# Side-chain swaps in a nanobody against a beta-hydroxyacid dehydrogenase

The starting design was a 112-residue nanobody set against helices and loops of a 3-hydroxyisobutyrate dehydrogenase-like beta-hydroxyacid dehydrogenase from Bacteroidota. All structures and binding effects described here were computed, and none was measured.

Target sequence: MLENLGQGIVDFGEGAGANVVKIAGNFMIMASMEMMAEAYTLAEKSGVDRLKVAEFFGATLFNAPIFQNYGKLIASKQYEPVGFKSKLGLKDARLAFKLSQQTETPMPVVNTVHNRLLSAVAKGWGETDWVEGVGRGVCEDAGV

Starting nanobody: EVQLVESGGGLVQAGGSLRLSCVASGIKSNTFGMAWYRQPPGNERDWVATIKWGEADYADSVKGRFTVSRDNAKNTLYLQMNSLEPEDTATYYCWDQLYIIWGQGTLVTVSS

In silico complex, binder last:
């Protein structure tokens, strides 16, 4: 199946190759959420409007749907309704780590997102959206 | 800009089948995940099925009876609903995970 993931059409075939792209894609989404949650929390703790920062970066450096849409939810702390559960995000982080080990591909960032979502599930947030699992976790760690 | 429009709902007898469609328009980039939710009368919106990176997943209450699929060329998400039960009566909504948008819904009524 051809899948258009942006400006062009890329065919990864079926089976193992397509599965690798799926794992990498989910990893990049989770890493992006963690990165944005930390950046916008830093802005808030520094007395800067986190919504304005998210809008600015979404219009400039990070002008792509994933940053614009997920950034808005993270910056606004509006996590409902649930679209993809935190416990499923944790499963995806584990898949990325497993593949990194099997292929000897060091992925230090996967440890961060894995532990973030593990913490969310441990706190009883497994049924919340993964944006909340990440965003709320970062905020609570920073006391906001 | 990006819009989702559901169709295919209606009245059906228990044991019957329906196929719902959700057409996406205004898309710049193909999404990586879409889902169906339903809101029974007087209740909260419940997850039904997701297709993400081409892989389908289902709520326990519909597993084996419903099939989700996507036609990337037509930007259309489908839900094939078989062996319908009165408890499946709800407004069915389409959701896109990249654009974080909802359709307006299509009503399914399953009569005894």

Numbering runs sequentially along each chain and follows no antibody scheme.

In the binder's first recognition loop, CDR1, Phe32 rested on target Ile29. In CDR2, Lys52, Trp53 and Glu55 gathered around target Lys22 and Asn26. CDR3 lay along the target helix spanning Pro65 to Leu73, while framework Tyr37 and Trp102 met the target loop from Pro81 to Gly83. Each design was made from the best one so far, called the template.

## 1. Ser29Asn and Tyr99Glu

Ser29 in CDR1 had no stable partner, and Tyr99 in CDR3 lay against target Pro65. The swaps were predicted to be harmless, but brought no gain and were dropped. Asn29 only grazed target Gln7, and Glu99 brushed target Pro65 and Asn69, suggesting that the tyrosine ring had contributed little.

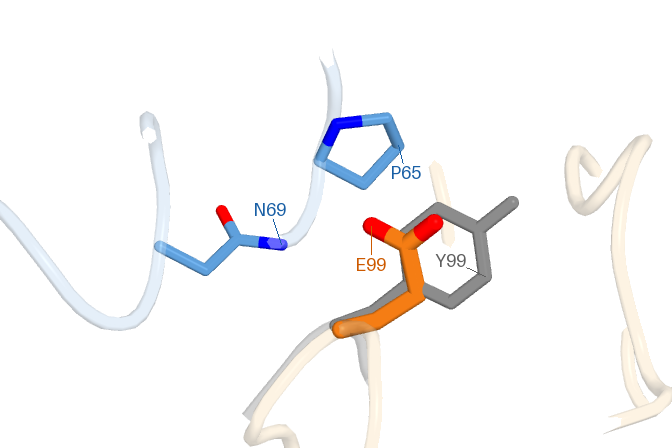
Tyr99Glu near target Pro65 and Asn69, with the old side chain gray, the new one orange and target residues blue. Each close-up shows one of several predicted models, with close polar atoms joined by dashes; the discussion ignores those that don't recur across predictions.

## 2. Phe32Ile and Tyr99Ile

Branched side chains replaced the rings touching target Ile29 and Pro65, respectively. The design ranked worse. It could not be placed reliably on the target, so contacts offered no explanation.

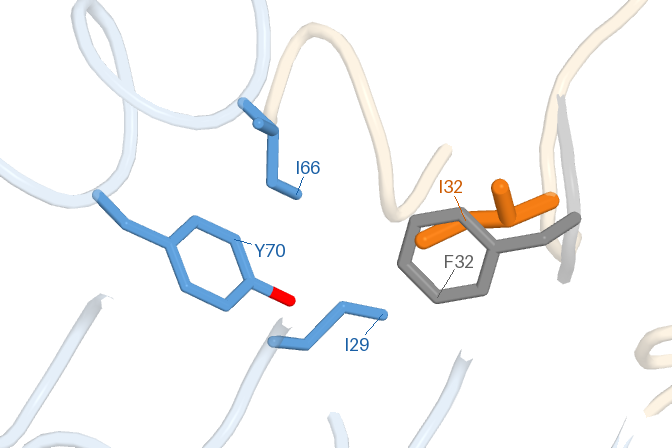
Phe32Ile with target Ile29, Ile66 and Tyr70.

## 3. Ser29Leu and Glu55Asp

The unengaged Ser29 became hydrophobic, and Glu55, salt-bridged to target Lys22, was shortened. This was computed to be unfavorable. No dependable pose emerged, so the acid's shorter reach was only a possible cause.

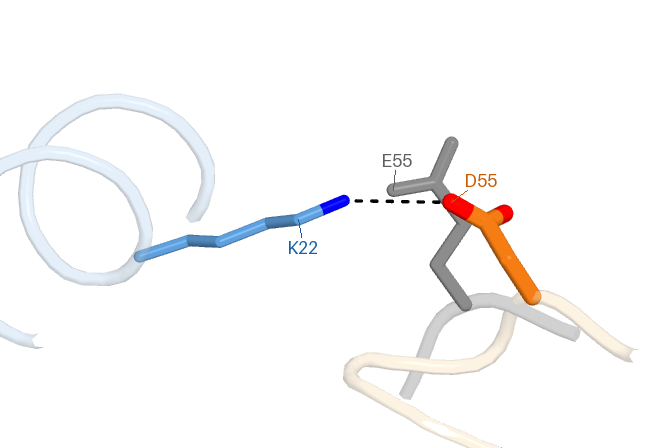
Glu55Asp beside target Lys22.

## 4. Glu55Ala and Gln97Lys

Glu55 had paired with target Lys22, while Gln97 in CDR3 made a backbone hydrogen bond to target Tyr70. The swaps were predicted to weaken binding, and the pose was uncertain. Removing an acid and adding a base may have suited this lysine-bearing surface poorly.

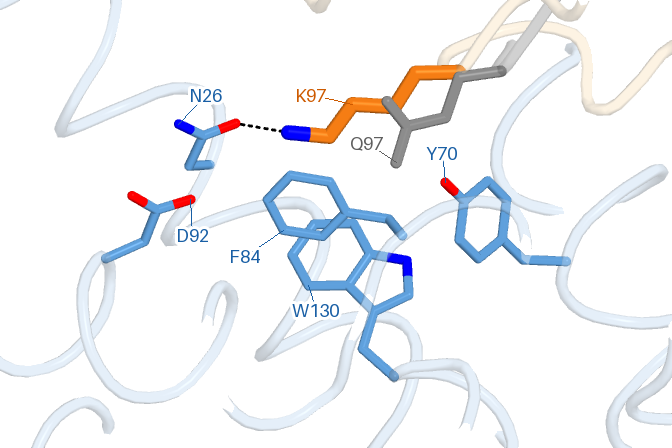
Gln97Lys among target Asn26, Tyr70, Phe84, Asp92 and Trp130.

## 5. Ala56Thr and Ile100Leu

Ala56 in CDR2 made no lasting contact, whereas Ile100 in CDR3 sat against target Asn69, Tyr70 and Leu73. The design was superior by the score and became the template. Thr56 remained unengaged and Leu100 kept the same neighbors, so the contacts did not explain the gain or show which swap supplied it.

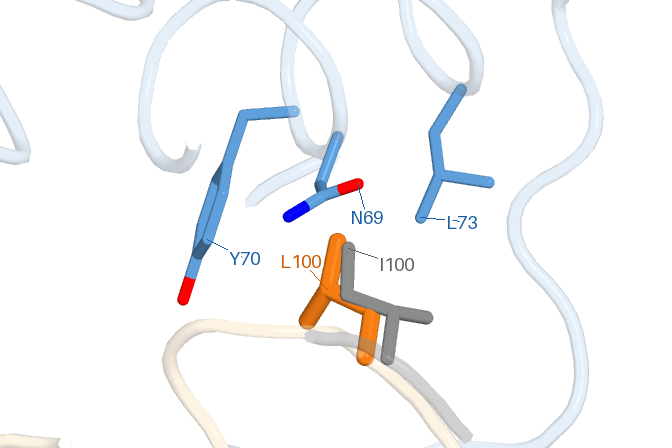
Ile100Leu against target Asn69, Tyr70 and Leu73.

## 6. Trp53Tyr and Trp95Gln

Trp53 had covered target Lys22 and Gly25 and hydrogen-bonded to Asn26, while Trp95 in CDR3 touched target Gly83. Replacing both was predicted to be harmful. Tyr53 met target Val21 and Lys22 without that hydrogen bond, and Gln95 found no steady partner. The loss of either large ring could have been responsible.

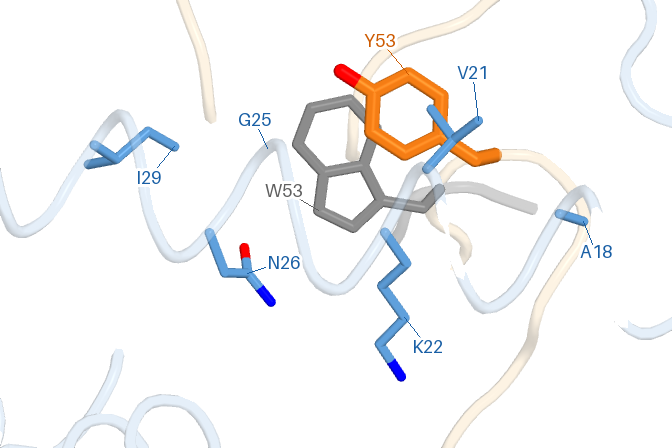
Trp53Tyr near target Val21, Lys22, Gly25 and Asn26.

## 7. Lys52Asn

Lys52, hydrogen-bonded to target Asn26, became a shorter, neutral amide. The design ranked about level with the template, which stayed. Asn52 and Phe32 touched target Lys22, and binder Asn30 bonded to the backbone of target Ile9. However, Trp53 lost target Gly25 and its bond to Asn26, so gains and losses may have canceled.

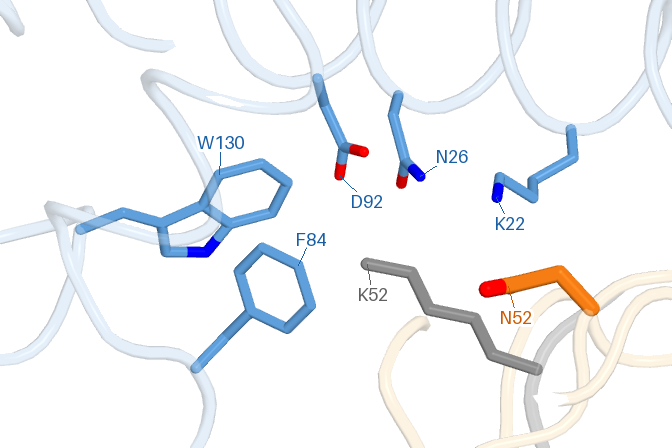
Lys52Asn with target Lys22, Asn26, Phe84 and Asp92.

## 8. Thr31Phe and Gly33Val

Neither CDR1 residue had touched the target consistently. Enlarging both was predicted to strengthen binding, and this design became the template. In a shifted pose, Phe31 reached target Asn4, Val33 settled against target Gly83 and Phe84, and framework Trp47 met target Lys85. The added nonpolar packing probably outweighed the hydrogen bonds lost, including that from Trp53 to target Asn26, though neither swap was tested alone.

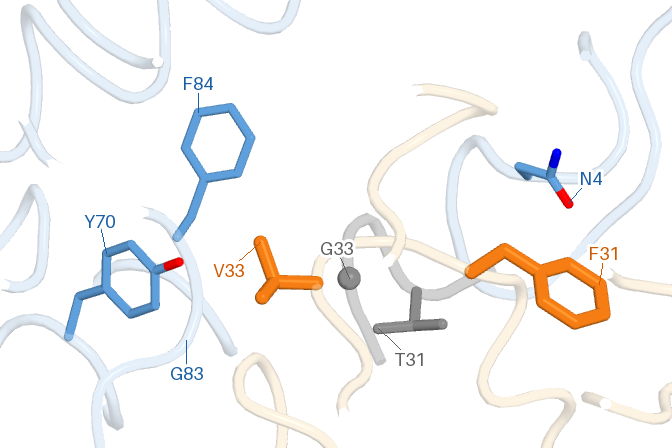
Gly33Val and Thr31Phe near target Asn4, Tyr70, Gly83 and Phe84, with the old binder laid onto the new pose.

## 9. Phe31Leu and Phe32Lys

Phe31 had touched target Asn4, and Phe32 now nestled among target Ile29, Ile66 and Tyr70. The design ranked far worse and had no trustworthy pose. Burying a charge in that hydrophobic patch was a plausible cause, although Leu31 may have contributed.

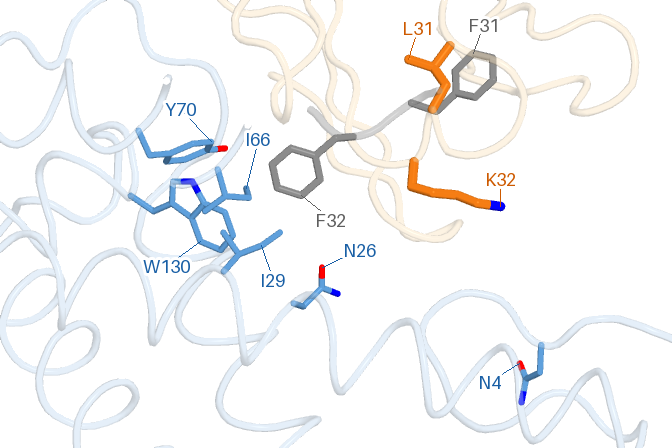
Phe32Lys and Phe31Leu with target Asn4, Ile29, Ile66 and Tyr70.

## 10. Phe32Tyr and Glu55Trp

Phe32 occupied the same patch, while Glu55 now lay on target Phe84 and paired with Lys91, close to the like-charged Asp92. The swaps were computed to be strongly unfavorable. Tyr32 kept target Ile29 and Ile66 but lost Tyr70, and Trp55 touched target Leu95 instead of its former partners. Either the lost salt bridge or a hydroxyl in nonpolar surroundings could account for the decline.

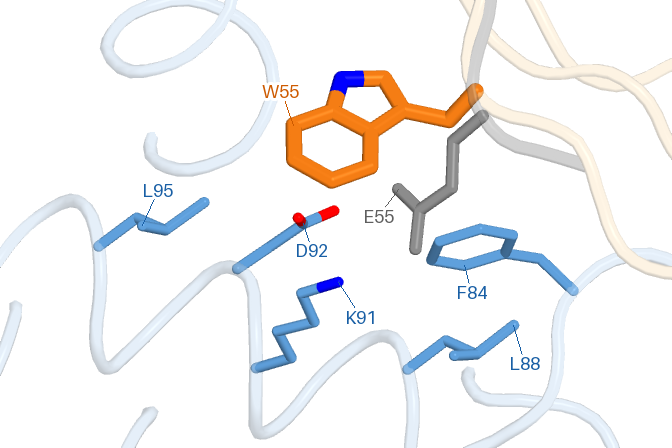
Glu55Trp near target Phe84, Leu88, Lys91, Asp92 and Leu95.

## 11. Leu98Arg

Leu98 in CDR3 had rested on target Pro65 and Ile66, with a backbone hydrogen bond to Asn69. This single swap was predicted to weaken binding greatly. Arg98 kept the backbone bond but lost the packing, and the pose moved, separating Val33 from target Gly83 and Phe84. A long, charged side chain apparently could not replace leucine as a hydrophobic anchor.

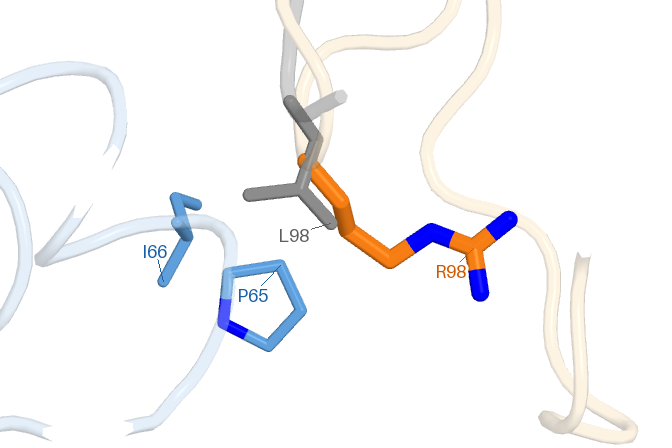
Leu98Arg beside target Pro65 and Ile66.

## 12. Lys52Asn

In the current template, Lys52 touched target Phe84 and Trp130, hydrogen-bonded to Asn26 and formed a salt bridge with Asp92. The swap was predicted to be helpful and was carried forward. Asn52 retained only target Phe84, but Trp53 gained target Val21 and recovered its hydrogen bond to Asn26.

The smaller residue may have let its neighbor settle better, or avoided the cost of stripping water from a charge. The same swap had been neutral in design 7, so its value depended on the surrounding interface.

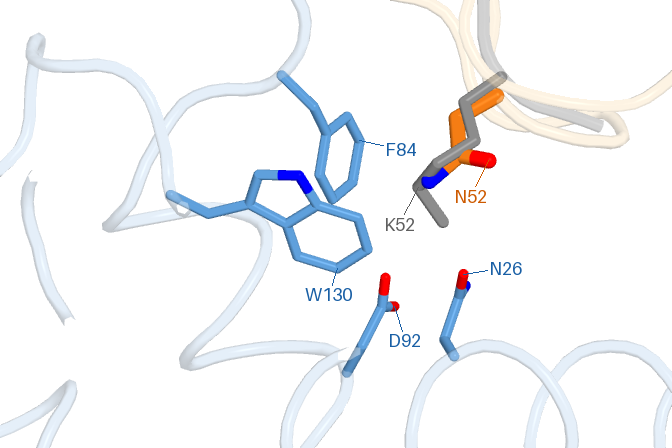
Lys52Asn among target Asn26, Phe84, Asp92 and Trp130.

## 13. Phe32Leu

Phe32 had contacted target Ile29, Ile66, Tyr70 and Trp130. Leucine was computed to be about neutral, and the template was retained. Leu32 kept only target Ile29, while Val33 picked up target Trp130. A smaller hydrophobic residue seemed sufficient, perhaps because its neighbor compensated.

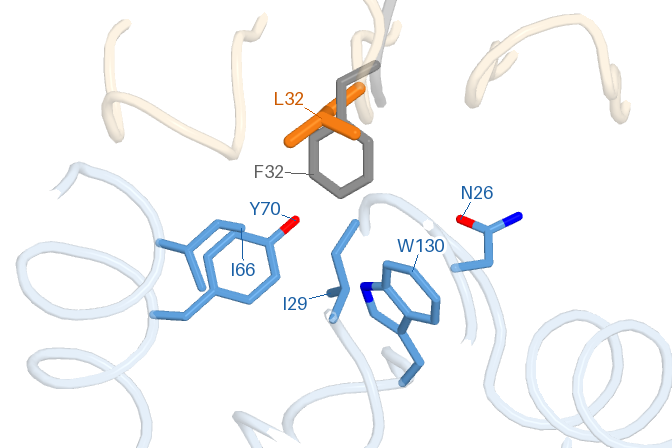
Phe32Leu with target Ile29, Ile66, Tyr70 and Trp130.

## 14. Val33Asn and Trp95Leu

Val33 had pressed against target Gly83 and Phe84, and Trp95 against target Pro81. The design was far inferior by the score. Asn33 merely skimmed target Asn26 and Ile29, Leu95 met target Gly83, and Phe32 lost target Ile66, Tyr70 and Trp130. A polar residue at 33 may have disrupted the hydrophobic cluster, but the smaller side chain at 95 could share the blame.

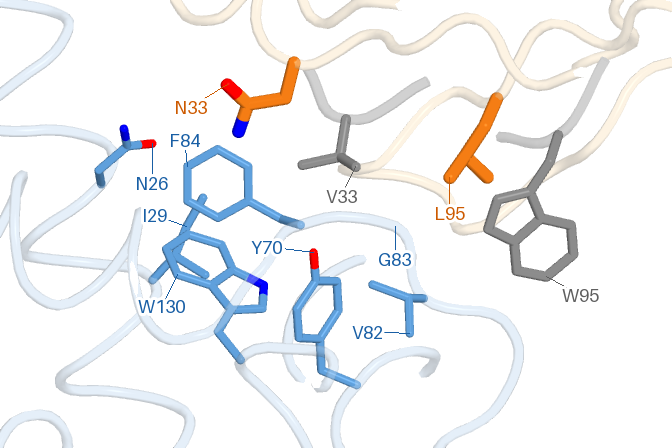
Val33Asn and Trp95Leu near target Asn26, Ile29, Gly83 and Phe84.

## 15. Ser29Phe

Ser29, still without a stable partner, gave way to an aromatic residue. The ranking hardly moved, and the swap was not kept. Phe29 lay along target Leu5, Gly6 and Gln7, suggesting that extra contact at this edge was worth little.

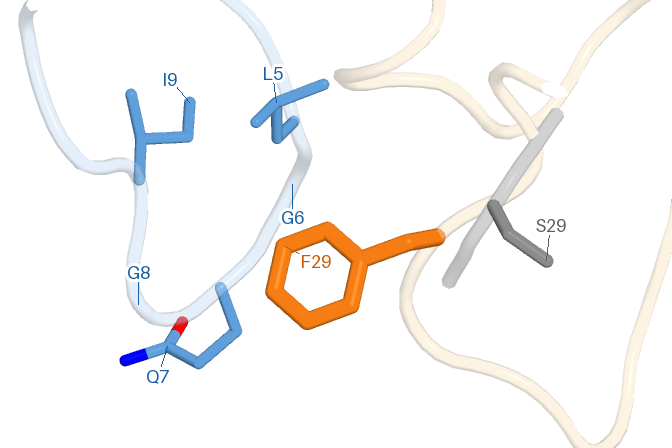
Ser29Phe alongside target Leu5 through Ile9.

## 16. Ser29Phe and Phe32Ile

The same swap at the unengaged Ser29 accompanied removal of the ring touching target Ile29, Ile66, Tyr70 and Trp130. The pair was predicted to be harmless but did not displace the template. Phe29 met target Leu5 and Gly6, Ile32 held target Ile29 and Tyr70, and Val33 and Gln97 engaged target Trp130. Isoleucine thus seemed tolerable here, so the decline in design 2 may have reflected Tyr99Ile or the earlier template.

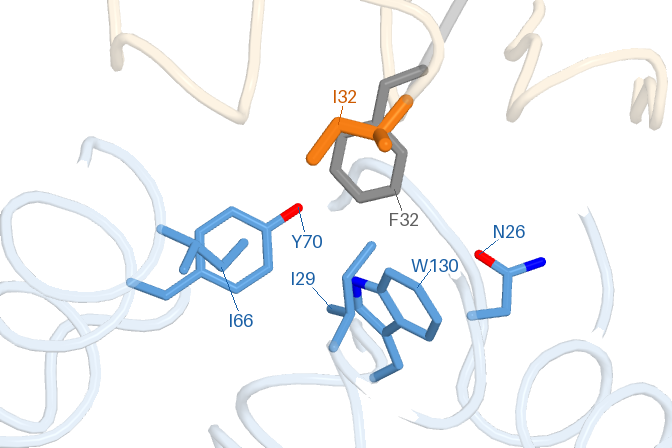
Phe32Ile among target Ile29, Ile66, Tyr70 and Trp130.

## 17. Asn52Leu and Glu55Asp

Both old residues had touched target Phe84, and Glu55 also paired with target Lys91. The design ranked worse. Leu52 contacted target Phe84 and Trp130, while Phe32 lost that tryptophan. Asp55 left target Phe84 and switched its salt bridge to Lys22, remaining near Asp92. Either competition for target Trp130 or the shortened acid might explain the result.

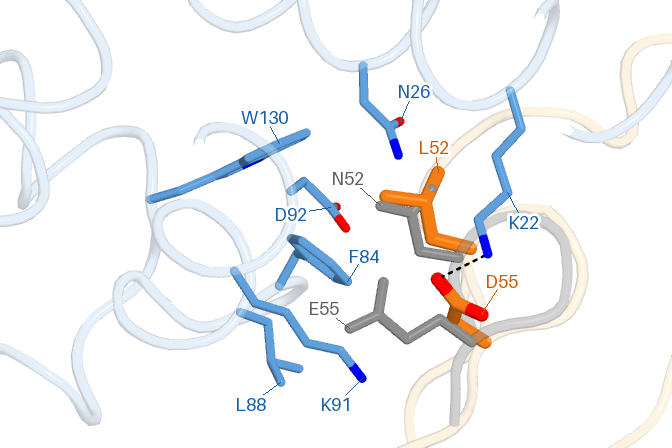
Glu55Asp and Asn52Leu with target Lys22, Phe84, Lys91, Asp92 and Trp130.

## 18. Trp53Leu

Trp53 had lain across target Val21 and Lys22 and hydrogen-bonded to Asn26. The swap was predicted to be very harmful. Leu53 touched target Ala18 and Lys22, the pose shifted, and Phe32 lost target Ile66, Tyr70 and Trp130. Tryptophan's broad ring and hydrogen-bond donor, both absent from leucine, probably helped orient the whole binder.

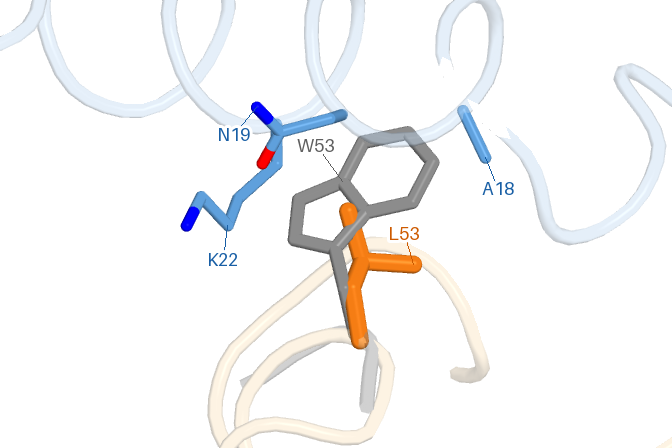
Trp53Leu near target Ala18, Asn19 and Lys22, with the old binder laid onto the new pose.

## The final design

Design 12 was the best overall, carrying Thr31Phe, Gly33Val, Lys52Asn, Ala56Thr and Ile100Leu. It ranked far better than the start, and its interface was predicted with confidence.

Final nanobody: EVQLVESGGGLVQAGGSLRLSCVASGIKSNFFVMAWYRQPPGNERDWVATINWGETDYADSVKGRFTVSRDNAKNTLYLQMNSLEPEDTATYYCWDQLYLIWGQGTLVTVSS

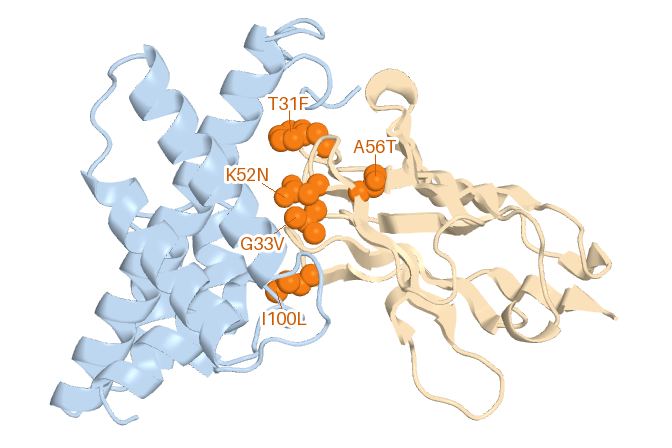
The final complex, with the target pale blue, the binder pale orange and side chains that differ from the start as orange spheres.

## What this target wants from a binder

The predictions favored hydrophobic anchors supported by polar contacts. Single swaps gave the clearest evidence: tryptophan at binder position 53, against target Val21, Lys22 and Asn26, and leucine at 98, against target Pro65 and Ile66. Position 32, facing target Ile29, accepted phenylalanine, leucine or isoleucine in the final setting.

Around target Phe84, the predictions favored valine at 33 and, once CDR1 had changed, asparagine at 52. Val33 arrived with Phe31, and Leu100 with Thr56, so credit belonged to each pair. Glu55, paired with target Lys91, and Trp95, on target Pro81, seemed worth keeping, although their replacements always came with another swap. Framework Tyr37, Trp47 and Trp102 lined the target loop from Pro81 to Lys85 but were never varied.

The predictions argued against leucine at 53 and arginine at 98 and, less directly, against charged or polar groups at 32 and 33. Extra contact from position 29 brought no computed benefit.